Designing a minibinder against the SMARCAL1 helicase ATP-binding domain

The target comes from the helicase ATP-binding domain of human SMARCAL1: NFAIAKGGRLLLADDMGLGKTIQAICIAAFYRKEWPLLVVVPSSVRFTWEQAFLRWLPSLSPDCINVVVTGKDRLTAGLINIVSFDLLSKLEKQLKTPFKVVIIDESHFLKNSRTARCRAAMPVLKVAKRVILLSGTPAMSRPAELYTQIIAVKPT

The starting design is a 68-residue minibinder: DEVESSMLIVMPFEKDGNSYFDMFEIERLESGRLRYFHYIYREEGKELVQVSDTEALSAAEFFRKLAQ

Backbone model:
Amino acid sequence: NFAIAKGGRLLLADDMGLGKTIQAICIAAFYRKEWPLLVVVPSSVRFTWEQAFLRWLPSLSPDCINVVVTGKDRLTAGLINIVSFDLLSKLEKQLKTPFKVVIIDESHFLKNSRTARCRAAMPVLKVAKRVILLSGTPAMSRPAELYTQIIAVKPT
Amino acid sequence: DEVESSMLIVMPFEKDGNSYFDMFEIERLESGRLRYFHYIYREEGKELVQVSDTEALSAAEFFRKLAQ
């Protein structure tokens, strides 16, 4: 609901268990006309995200979801494309086709601007229209530690 | 009654050539009560600086402001 009014670029830092995954899926679905969707997550939760999409968007065919598991897979094979941070770095040549709607789970992975993960992700976020960054870490304590994540949602 | 958990929603906006961020915060207290706050940060160089007071809001005010 709330991100729709602000153009679909936001950071959600939630340790209340309010379902940031559900919220991200709903926000991204509002912009469905602009898909394919790119979802960048830690490797260990790629299939968890696949199941979340199937649960919360029950009209989706499972064939619409592409879970990228190797460096030989295509980032654009599905309507929803789920990739790890590490594989995103390896598949950077495929990012010439821009994604308009992007979800980044565990956006604290972007804290260090010098990492390969951050260098691969930031250009994607710069060209996307809708950017949904998710963190499970309480955000109240130190805004400076969130700087890179907060700046990533700025319009370009 | 202490804060048990929180949620922060950050939304960007620009004004007069400056980059600002609306900070919408929800706190859940150990009692189960919810508190709602809004405040604004501005990007200054490579830092984020709070440039408004922290405004305590009712739930209705919070969601109305968030939807703007």
């Amino acid at each position: 609901n709330f991100a729709i009014a602000k153009g679909g670029r936001l950071l959600l830092a939630d340790d209340m268990g309010l379902g940031k995954t559900i919220q991200a899926i709903c926000i991204a679905a509002f912009y469905r006309k602009e898909w394919p969707l790119l979802v960048v997550v830690p490797s260990s939760v790629r299939f968890t995200w696949e199941q979340a999409f199937l649960r919360w968007l029950p009209s989706l065919s499972p064939d619409c979801i592409n879970v990228v598991v190797t460096g030989k897979d295509r980032l654009t094979a599905g309507l929803i494309n789920i990739v790890s941070f590490d594989l995103l770095s390896k598949l950077e040549k495929q990012l010439k086709t821009p994604f308009k709607v992007v979800i980044i789970d565990e956006s604290h992975f972007l804290k260090n601007s010098r990492t390969a993960r951050c260098r691969a992700a930031m250009p994607v976020l710069k060209v996307a229209k809708r950017v949904i960054l998710l963190s499970g870490t309480p955000a109240m304590s130190r805004p400076a530690e969130l700087y890179t994540q907060i700046i990533a949602v700025k319009p370009t | 009654d202490e804060v048990e958990s929180s949620m922060l929603i950050v939304m960007p906006f620009e004004k007069d050539g400056n980059s600002y961020f609306d900070m919408f915060e929800i706190e859940r207290l150990e009692s189960g009560r919810l508190r709602y706050f809004h405040y604004i940060y501005r990007e200054e160089g490579k830092e984020l600086v709070q440039v408004s007071d922290t405004e305590a809001l009712s739930a209705a005010e919070f969601f109305r402001k968030l939807a703007q």

The site has three parts: a target strand running from Arg9 to Asp14, loops bearing Phe2, Asp15, Met16, Leu18, Ala139 and Met140, and a helical face presenting Pro143, Tyr147, Ile150, Ile151 and Val153, with Lys154 just beyond. The binder's first strand pairs with the target strand through backbone hydrogen bonds.

Each round makes one or two swaps in the incumbent, the best design so far. All structures and outcomes here are computed, by predicting each complex and assessing its interface, and none is measured.

Round 1. What does Val10Ala do, given that the binder's valine rests against target Leu11 and Ile150? It is predicted to weaken binding and is dropped. Alanine keeps the backbone hydrogen bond to Leu11 and still touches Ile150, but loses the packing against Leu11. It is probably too small to bridge the two hydrophobic side chains.

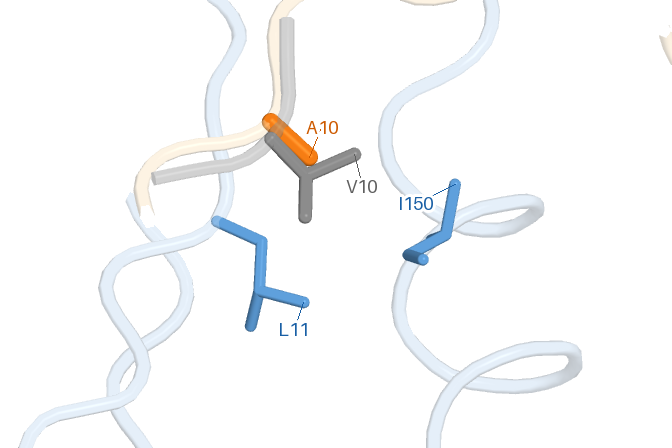
Val10Ala near target Leu11 and Ile150, with the old side chain gray, the new one orange and target residues blue. In every panel, a dashed line is a polar contact in that particular model; a bond that most other predictions lack is treated as absent in the text.

Round 2. How do Ser6Ala and Glu25Arg fare, when the serine hydrogen-bonds to target Asp15 and touches Met140, which the glutamate only grazes? The pair is predicted to strengthen binding slightly, and both carry forward. Ala6 retains the backbone bonds to Asp15, while Arg25 lies against Met140 and bonds to the backbone of target Ala139. Arginine's reach may help, though neither swap is tested alone here.

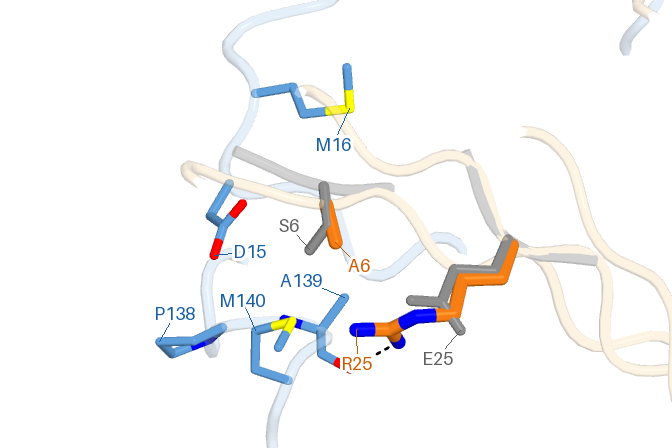
Ser6Ala and Glu25Arg near target Asp15, Ala139 and Met140.

Round 3. What follows from Ala6Val, where the binder's backbone bonds to target Asp15? Predicted binding weakens, so alanine stays. The bonds to Asp15 survive, but binder Arg25 loses its contacts with target Ala139 and Met140. In this design, the branched side chain may disturb its neighbors.

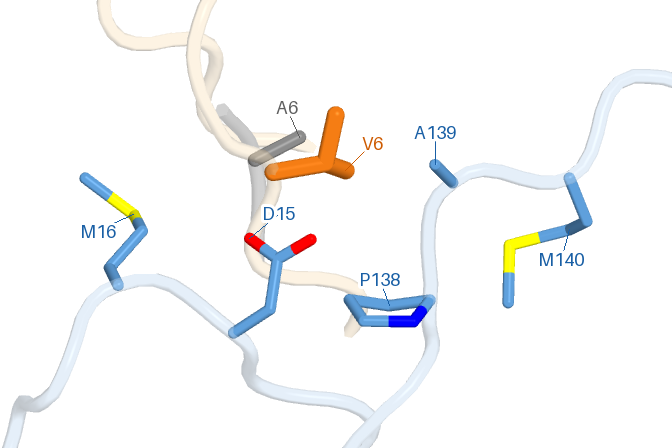
Ala6Val beside target Asp15, Ala139 and Met140.

Round 4. What about Glu43Leu with Thr54Ile? The glutamate hydrogen-bonds to target Tyr147 and forms a salt bridge with Lys154, while the threonine has no lasting target contact. Together the swaps are predicted to strengthen binding, and both join the incumbent. Leu43 nestles against target Tyr147, Ile151 and Lys154, and Ile54 stays off the interface. Hydrophobic packing plausibly suits this face better than exposed polar bonds, although a contribution from Ile54 cannot be excluded.

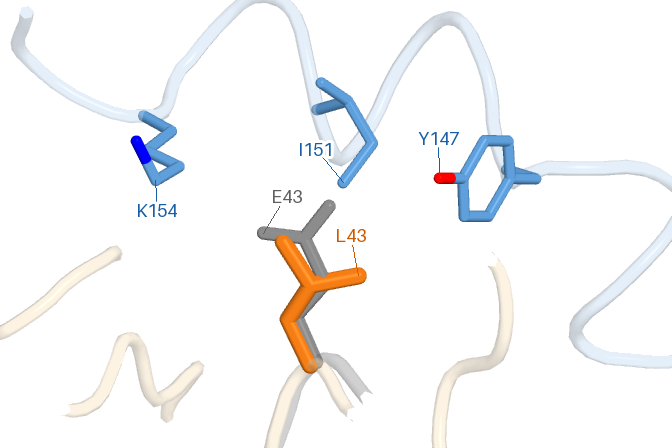
Glu43Leu with target Tyr147, Ile151 and Lys154.

Round 5. What happens with Ala6Ser and Leu43Glu, when the alanine touches target Met140 and the leucine meets Tyr147, Ile151 and Lys154? Binding is predicted to weaken greatly, and the incumbent stands. Ser6 bonds to target Asp15, and Glu43 recovers its hydrogen bond and salt bridge. Those may not repay the cost of drawing a charged group out of water, but the two swaps are not separated here.

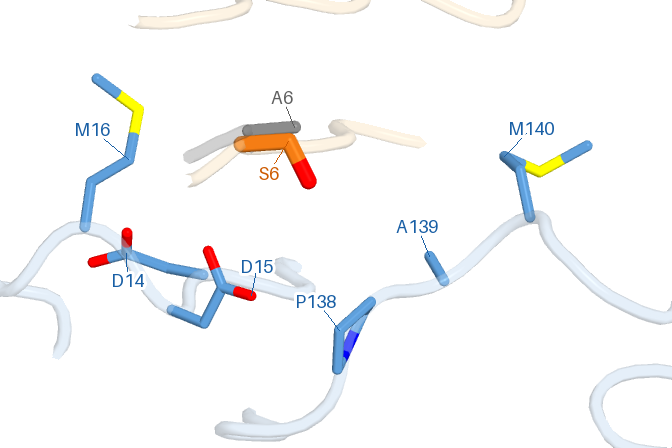
Ala6Ser near target Asp15, Met16 and Met140.

Round 6. How does the binder respond to Ser5Phe and Lys46Phe, at positions that only brush target Met16 and Tyr147, respectively? The pair is predicted to weaken binding and is discarded. Phe5 settles against Met16, but Phe46 gains no real hold on Tyr147. Meanwhile binder Ile26 loses target Met16 and binder Met7 loses target Leu18, suggesting that the added bulk displaces existing packing.

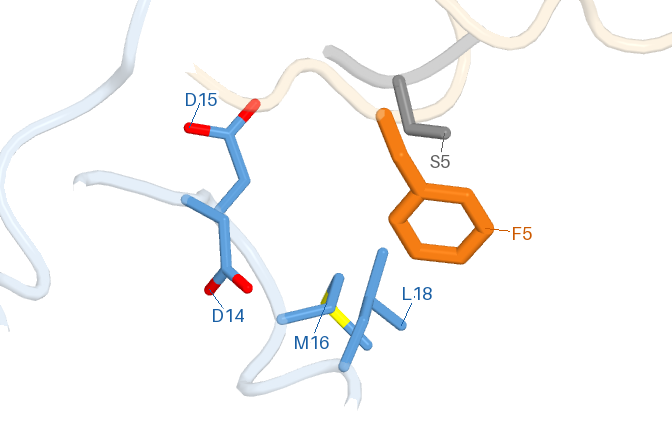
Ser5Phe beside target Asp15, Met16 and Leu18.

Round 7. Does Phe63Tyr matter, at a spot in the binder's helix with no persistent target contact? It is predicted to strengthen binding slightly and is kept. The tyrosine also stays largely clear of the target, so the contacts do not explain the gain.

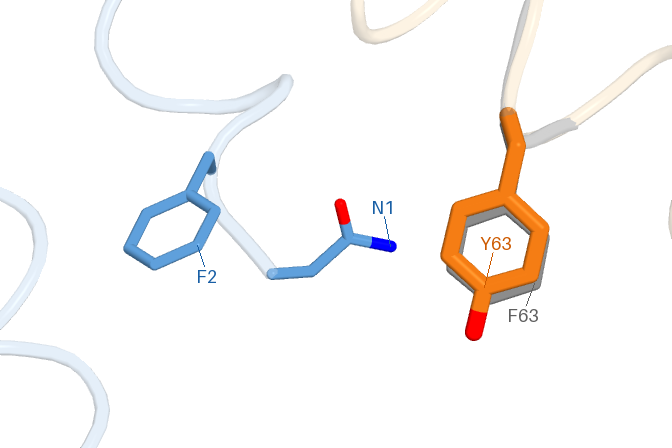
Phe63Tyr with target Asn1 and Phe2.

Round 8. What comes of Tyr41Leu, where the binder's tyrosine leans on target Pro143? Predicted binding is about the same, and the incumbent keeps tyrosine. Leucine also reaches Pro143, which suggests that this contact needs nonpolar surface more than an aromatic ring.

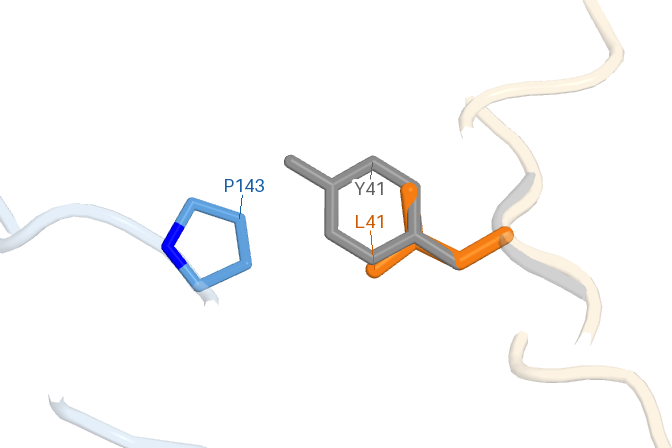
Tyr41Leu beside target Pro143.

Round 9. What do Met7Arg and Met23Ile change, when binder Met7 lies against target Asp14 and Met16, and binder Met23 skims target Ile150? They leave predicted binding essentially level, and neither is adopted. Arg7 makes a salt bridge with Asp14 and a hydrogen bond to target Gln23 but gives up Met16, while Ile23 has no regular contact. The polar gains may simply offset lost packing.

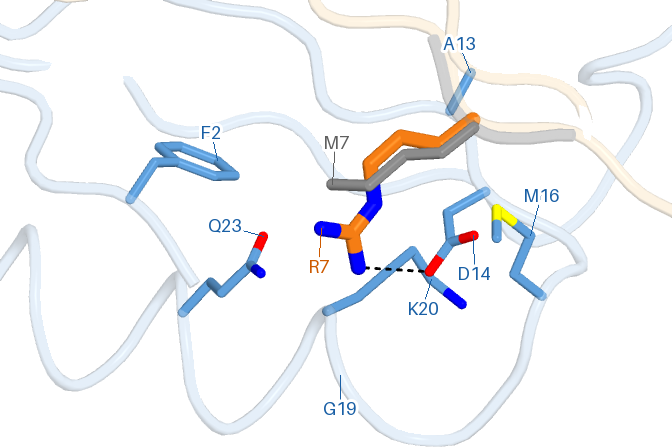
Met7Arg near target Asp14, Met16 and Gln23.

Round 10. How does Ala6Ile fare, given that the alanine bonds to target Asp15 through its backbone and touches Met140? It is predicted to weaken binding sharply and is rejected. Isoleucine keeps the backbone bond and presses on target Asp15 and Leu18, but binder Ser5, Met7 and Leu8 each lose a contact, and binder Glu4 comes close to the like-charged Asp15. The larger branched side chain probably nudges the strand out of its preferred fit.

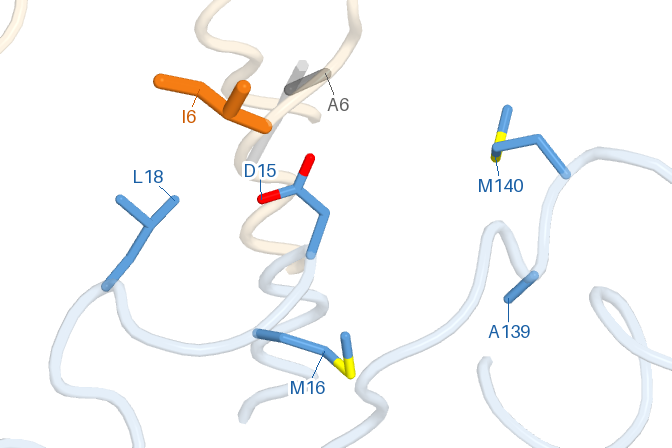
Ala6Ile among target Asp15, Leu18 and Met140.

Round 11. What is the effect of Met7Ala, where the binder's methionine contacts target Asp14 and Met16? The swap is predicted to strengthen binding and enters the incumbent. Alanine holds both contacts and adds target Leu18, while binder Val3 picks up target Met140. A methyl group may let the strand sit more snugly against the loop, with no long, flexible side chain to immobilize.

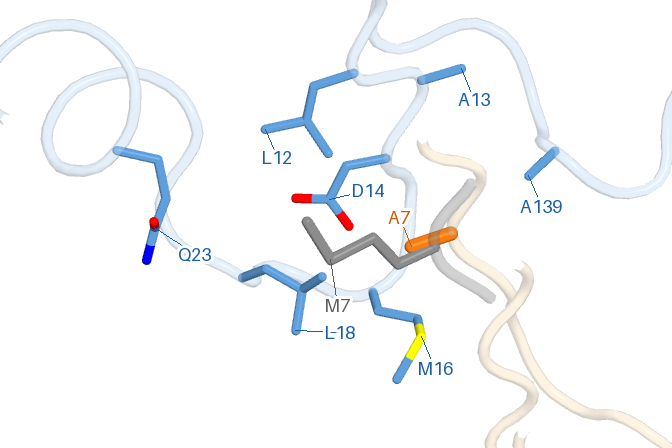
Met7Ala near target Asp14, Met16 and Leu18.

Round 12. What about Ala7Tyr with Val10Phe, when the alanine meets target Asp14, Met16 and Leu18, and the valine meets Leu11 and Ile150? Predicted binding weakens greatly, so both are dropped. The old partners remain, Tyr7 adds a hydrogen bond to target Gln23, and Phe10 reaches target Leu146. However, binder Val3, Met11 and Phe21 lose contacts, so one or both rings may prop the surfaces apart.

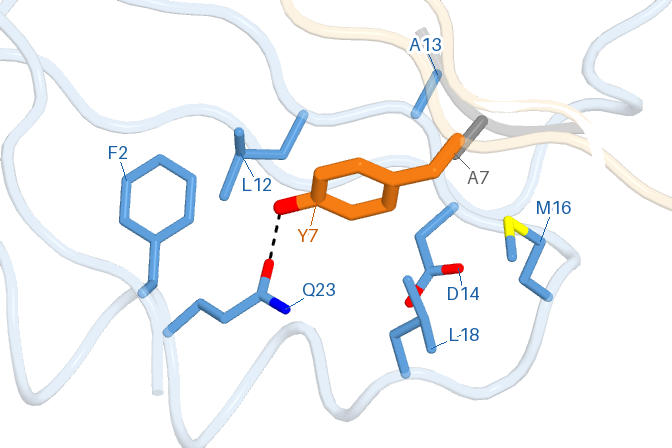
Ala7Tyr with target Asp14, Met16, Leu18 and Gln23.

Round 13. Does Lys46Asn make a difference, where the binder's loop offers a backbone hydrogen bond to target Tyr147? Predicted binding hardly moves, and lysine stays. Asparagine only grazes Tyr147, which suggests that the bond contributes little or that new contacts with target Met140 elsewhere make up for it.

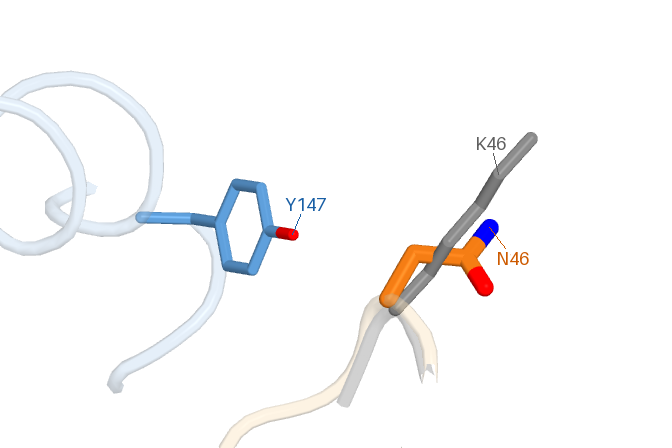
Lys46Asn beside target Tyr147.

Round 14. How do Val3Ile and Ala6Val behave together, when the old valine touches target Met140 and the alanine bonds to Asp15? Binding is predicted to stay about the same, leaving the incumbent in place. Both new side chains contact Met140, and Val6 keeps the backbone pairing. Valine's cost in round 3 therefore seems to depend on its surroundings, which now include binder Ile3 and Ala7.

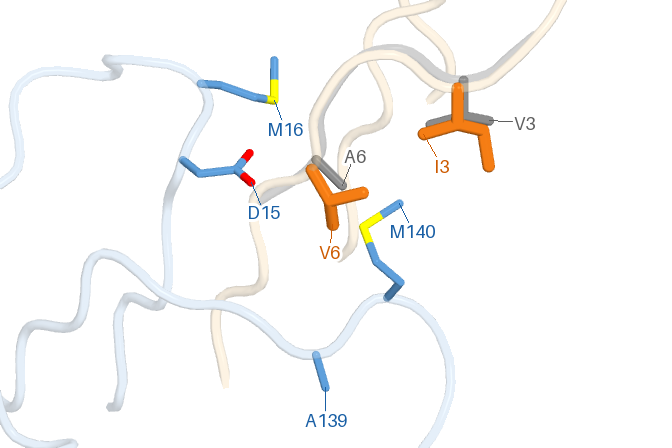
Ala6Val and Val3Ile near target Asp15 and Met140.

Round 15. What results from Ala7Met and Met11Gly, given that the alanine sits against target Asp14, Met16 and Leu18, and binder Met11 against target Ala5? The pair is predicted to weaken binding severely and is set aside. The binder shifts on the target, with Met7 now pairing with the backbone of target Ala13 and Gly11 with that of Arg9. Flexible glycine may loosen the strand's alignment, but the helpful swap from round 11 is also undone.

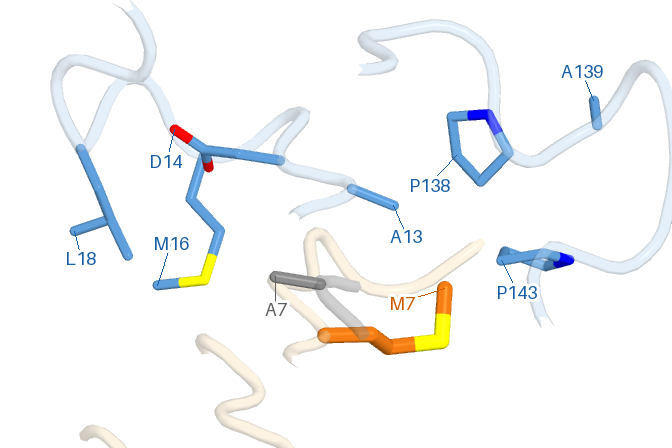
Ala7Met with target Ala13, Asp14 and Pro143.

Round 16. What do Ala6Ser and Arg25Gln do, where the old residues bond to the backbones of target Asp15 and Ala139, respectively? Predicted binding is little changed, and neither carries forward. Ser6 keeps its bond and touches target Met140, while Gln25 has no sustained contact. The arginine's bond appears dispensable in this setting.

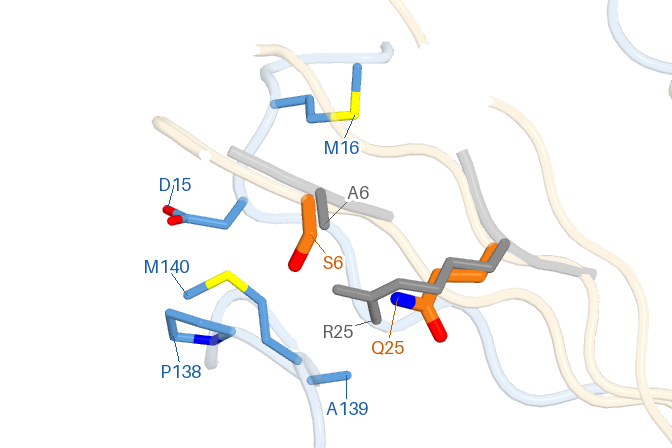
Ala6Ser and Arg25Gln near target Asp15, Ala139 and Met140.

Round 17. How does Ile9Leu turn out, when the binder's isoleucine lies against target Phe2 and Leu12? The prediction is for similar binding, so isoleucine remains. Leucine keeps Phe2 and trades Leu12 for target Leu10, suggesting that this hydrophobic patch accepts either shape.

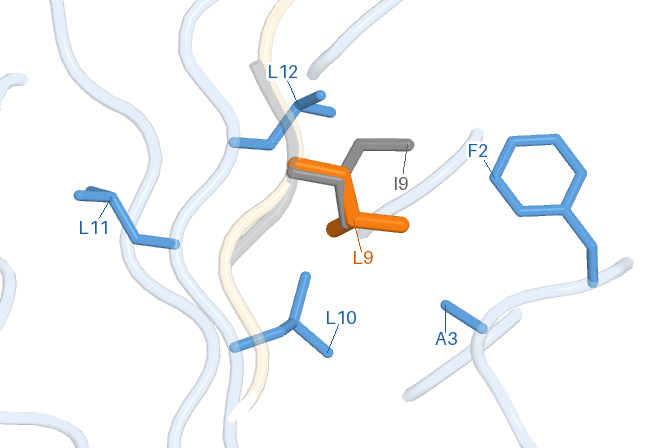
Ile9Leu among target Phe2, Leu10 and Leu12.

Round 18. What does Ala6Ser do alone, at the position paired with the backbone of target Asp15? It leaves predicted binding about even, and alanine is retained. Serine preserves the pairing and adds another backbone hydrogen bond to Asp15. Although the incumbent has changed since, this points to Leu43Glu as the likely cause of the loss in round 5.

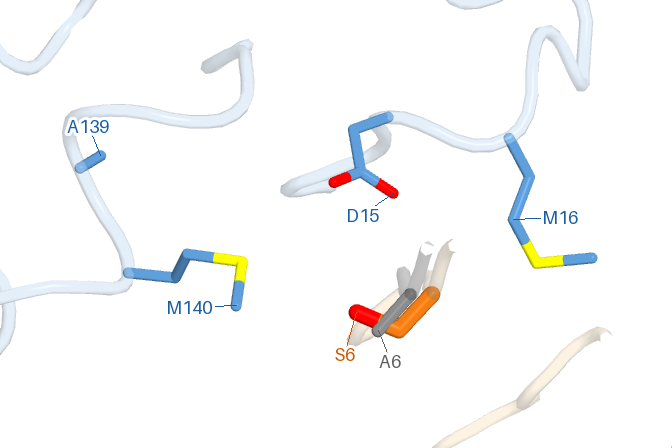
Ala6Ser beside target Asp15, Met16 and Met140.

Round 19. What happens with Val3Trp and Phe21Leu, when the valine touches target Met140 and the phenylalanine spans Ile150, Val153 and Lys154? They are predicted to weaken binding greatly and are not kept. Trp3 finds no stable partner, Leu21 reaches only Ile150, and binder Val10 loses its own contact with Ile150. Lost packing at either swapped position could be responsible.

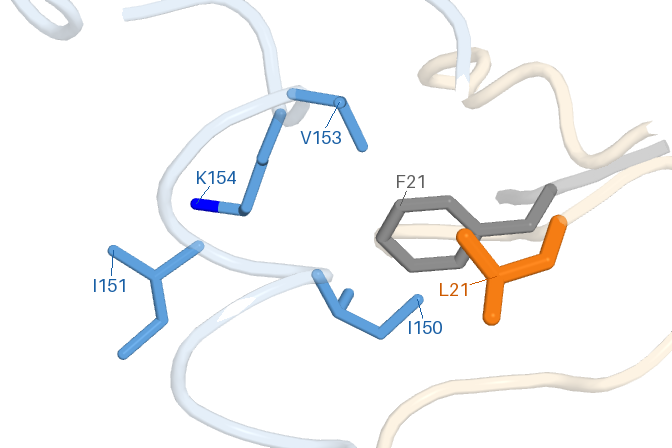
Phe21Leu near target Ile150, Val153 and Lys154.

The best design overall is the incumbent from round 11, carrying Ser6Ala, Met7Ala, Glu25Arg, Glu43Leu, Thr54Ile and Phe63Tyr. It has a confidently modelled interface and is predicted to bind far more strongly than the start.

Its sequence is: DEVESAALIVMPFEKDGNSYFDMFRIERLESGRLRYFHYIYRLEGKELVQVSDIEALSAAEFYRKLAQ

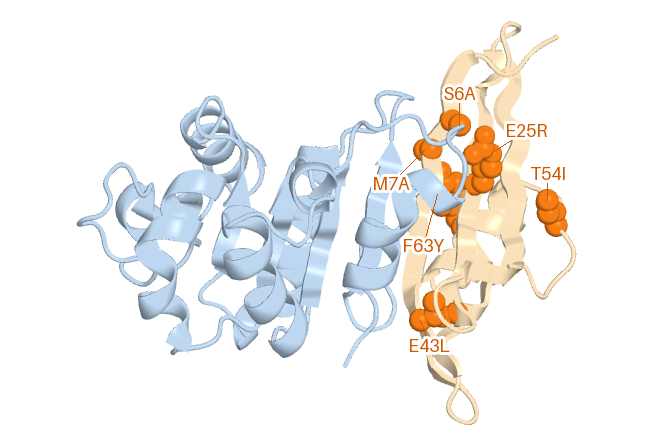
The final complex, with the target pale blue, the binder pale orange and side chains that differ from the start as orange spheres.

What does this target want from a binder? The predictions favor a strand whose positions 6, 8 and 10 pair with the backbone of target Asp15, Ala13 and Leu11. Along that binder strand, they favor alanine or serine at 6, alanine at 7, isoleucine or leucine at 9, and valine at 10. Against the target's helical face they favor hydrophobic cover, supplied by binder Pro12, Phe21, Leu43 and Leu48, with tyrosine or leucine at 41. The evidence for positions 21 and 43 comes from paired swaps, and that for 12 and 48 from contacts alone.

The predictions argue against isoleucine at binder position 6, where valine is tolerated only in some surroundings, and against alanine at 10. Paired swaps also warn against glutamate at 43, glycine at 11, added aromatic bulk along the pairing strand, and tryptophan at 3 combined with leucine at 21. Overall, they favor a close strand fit and intact hydrophobic packing over extra hydrogen bonds or salt bridges.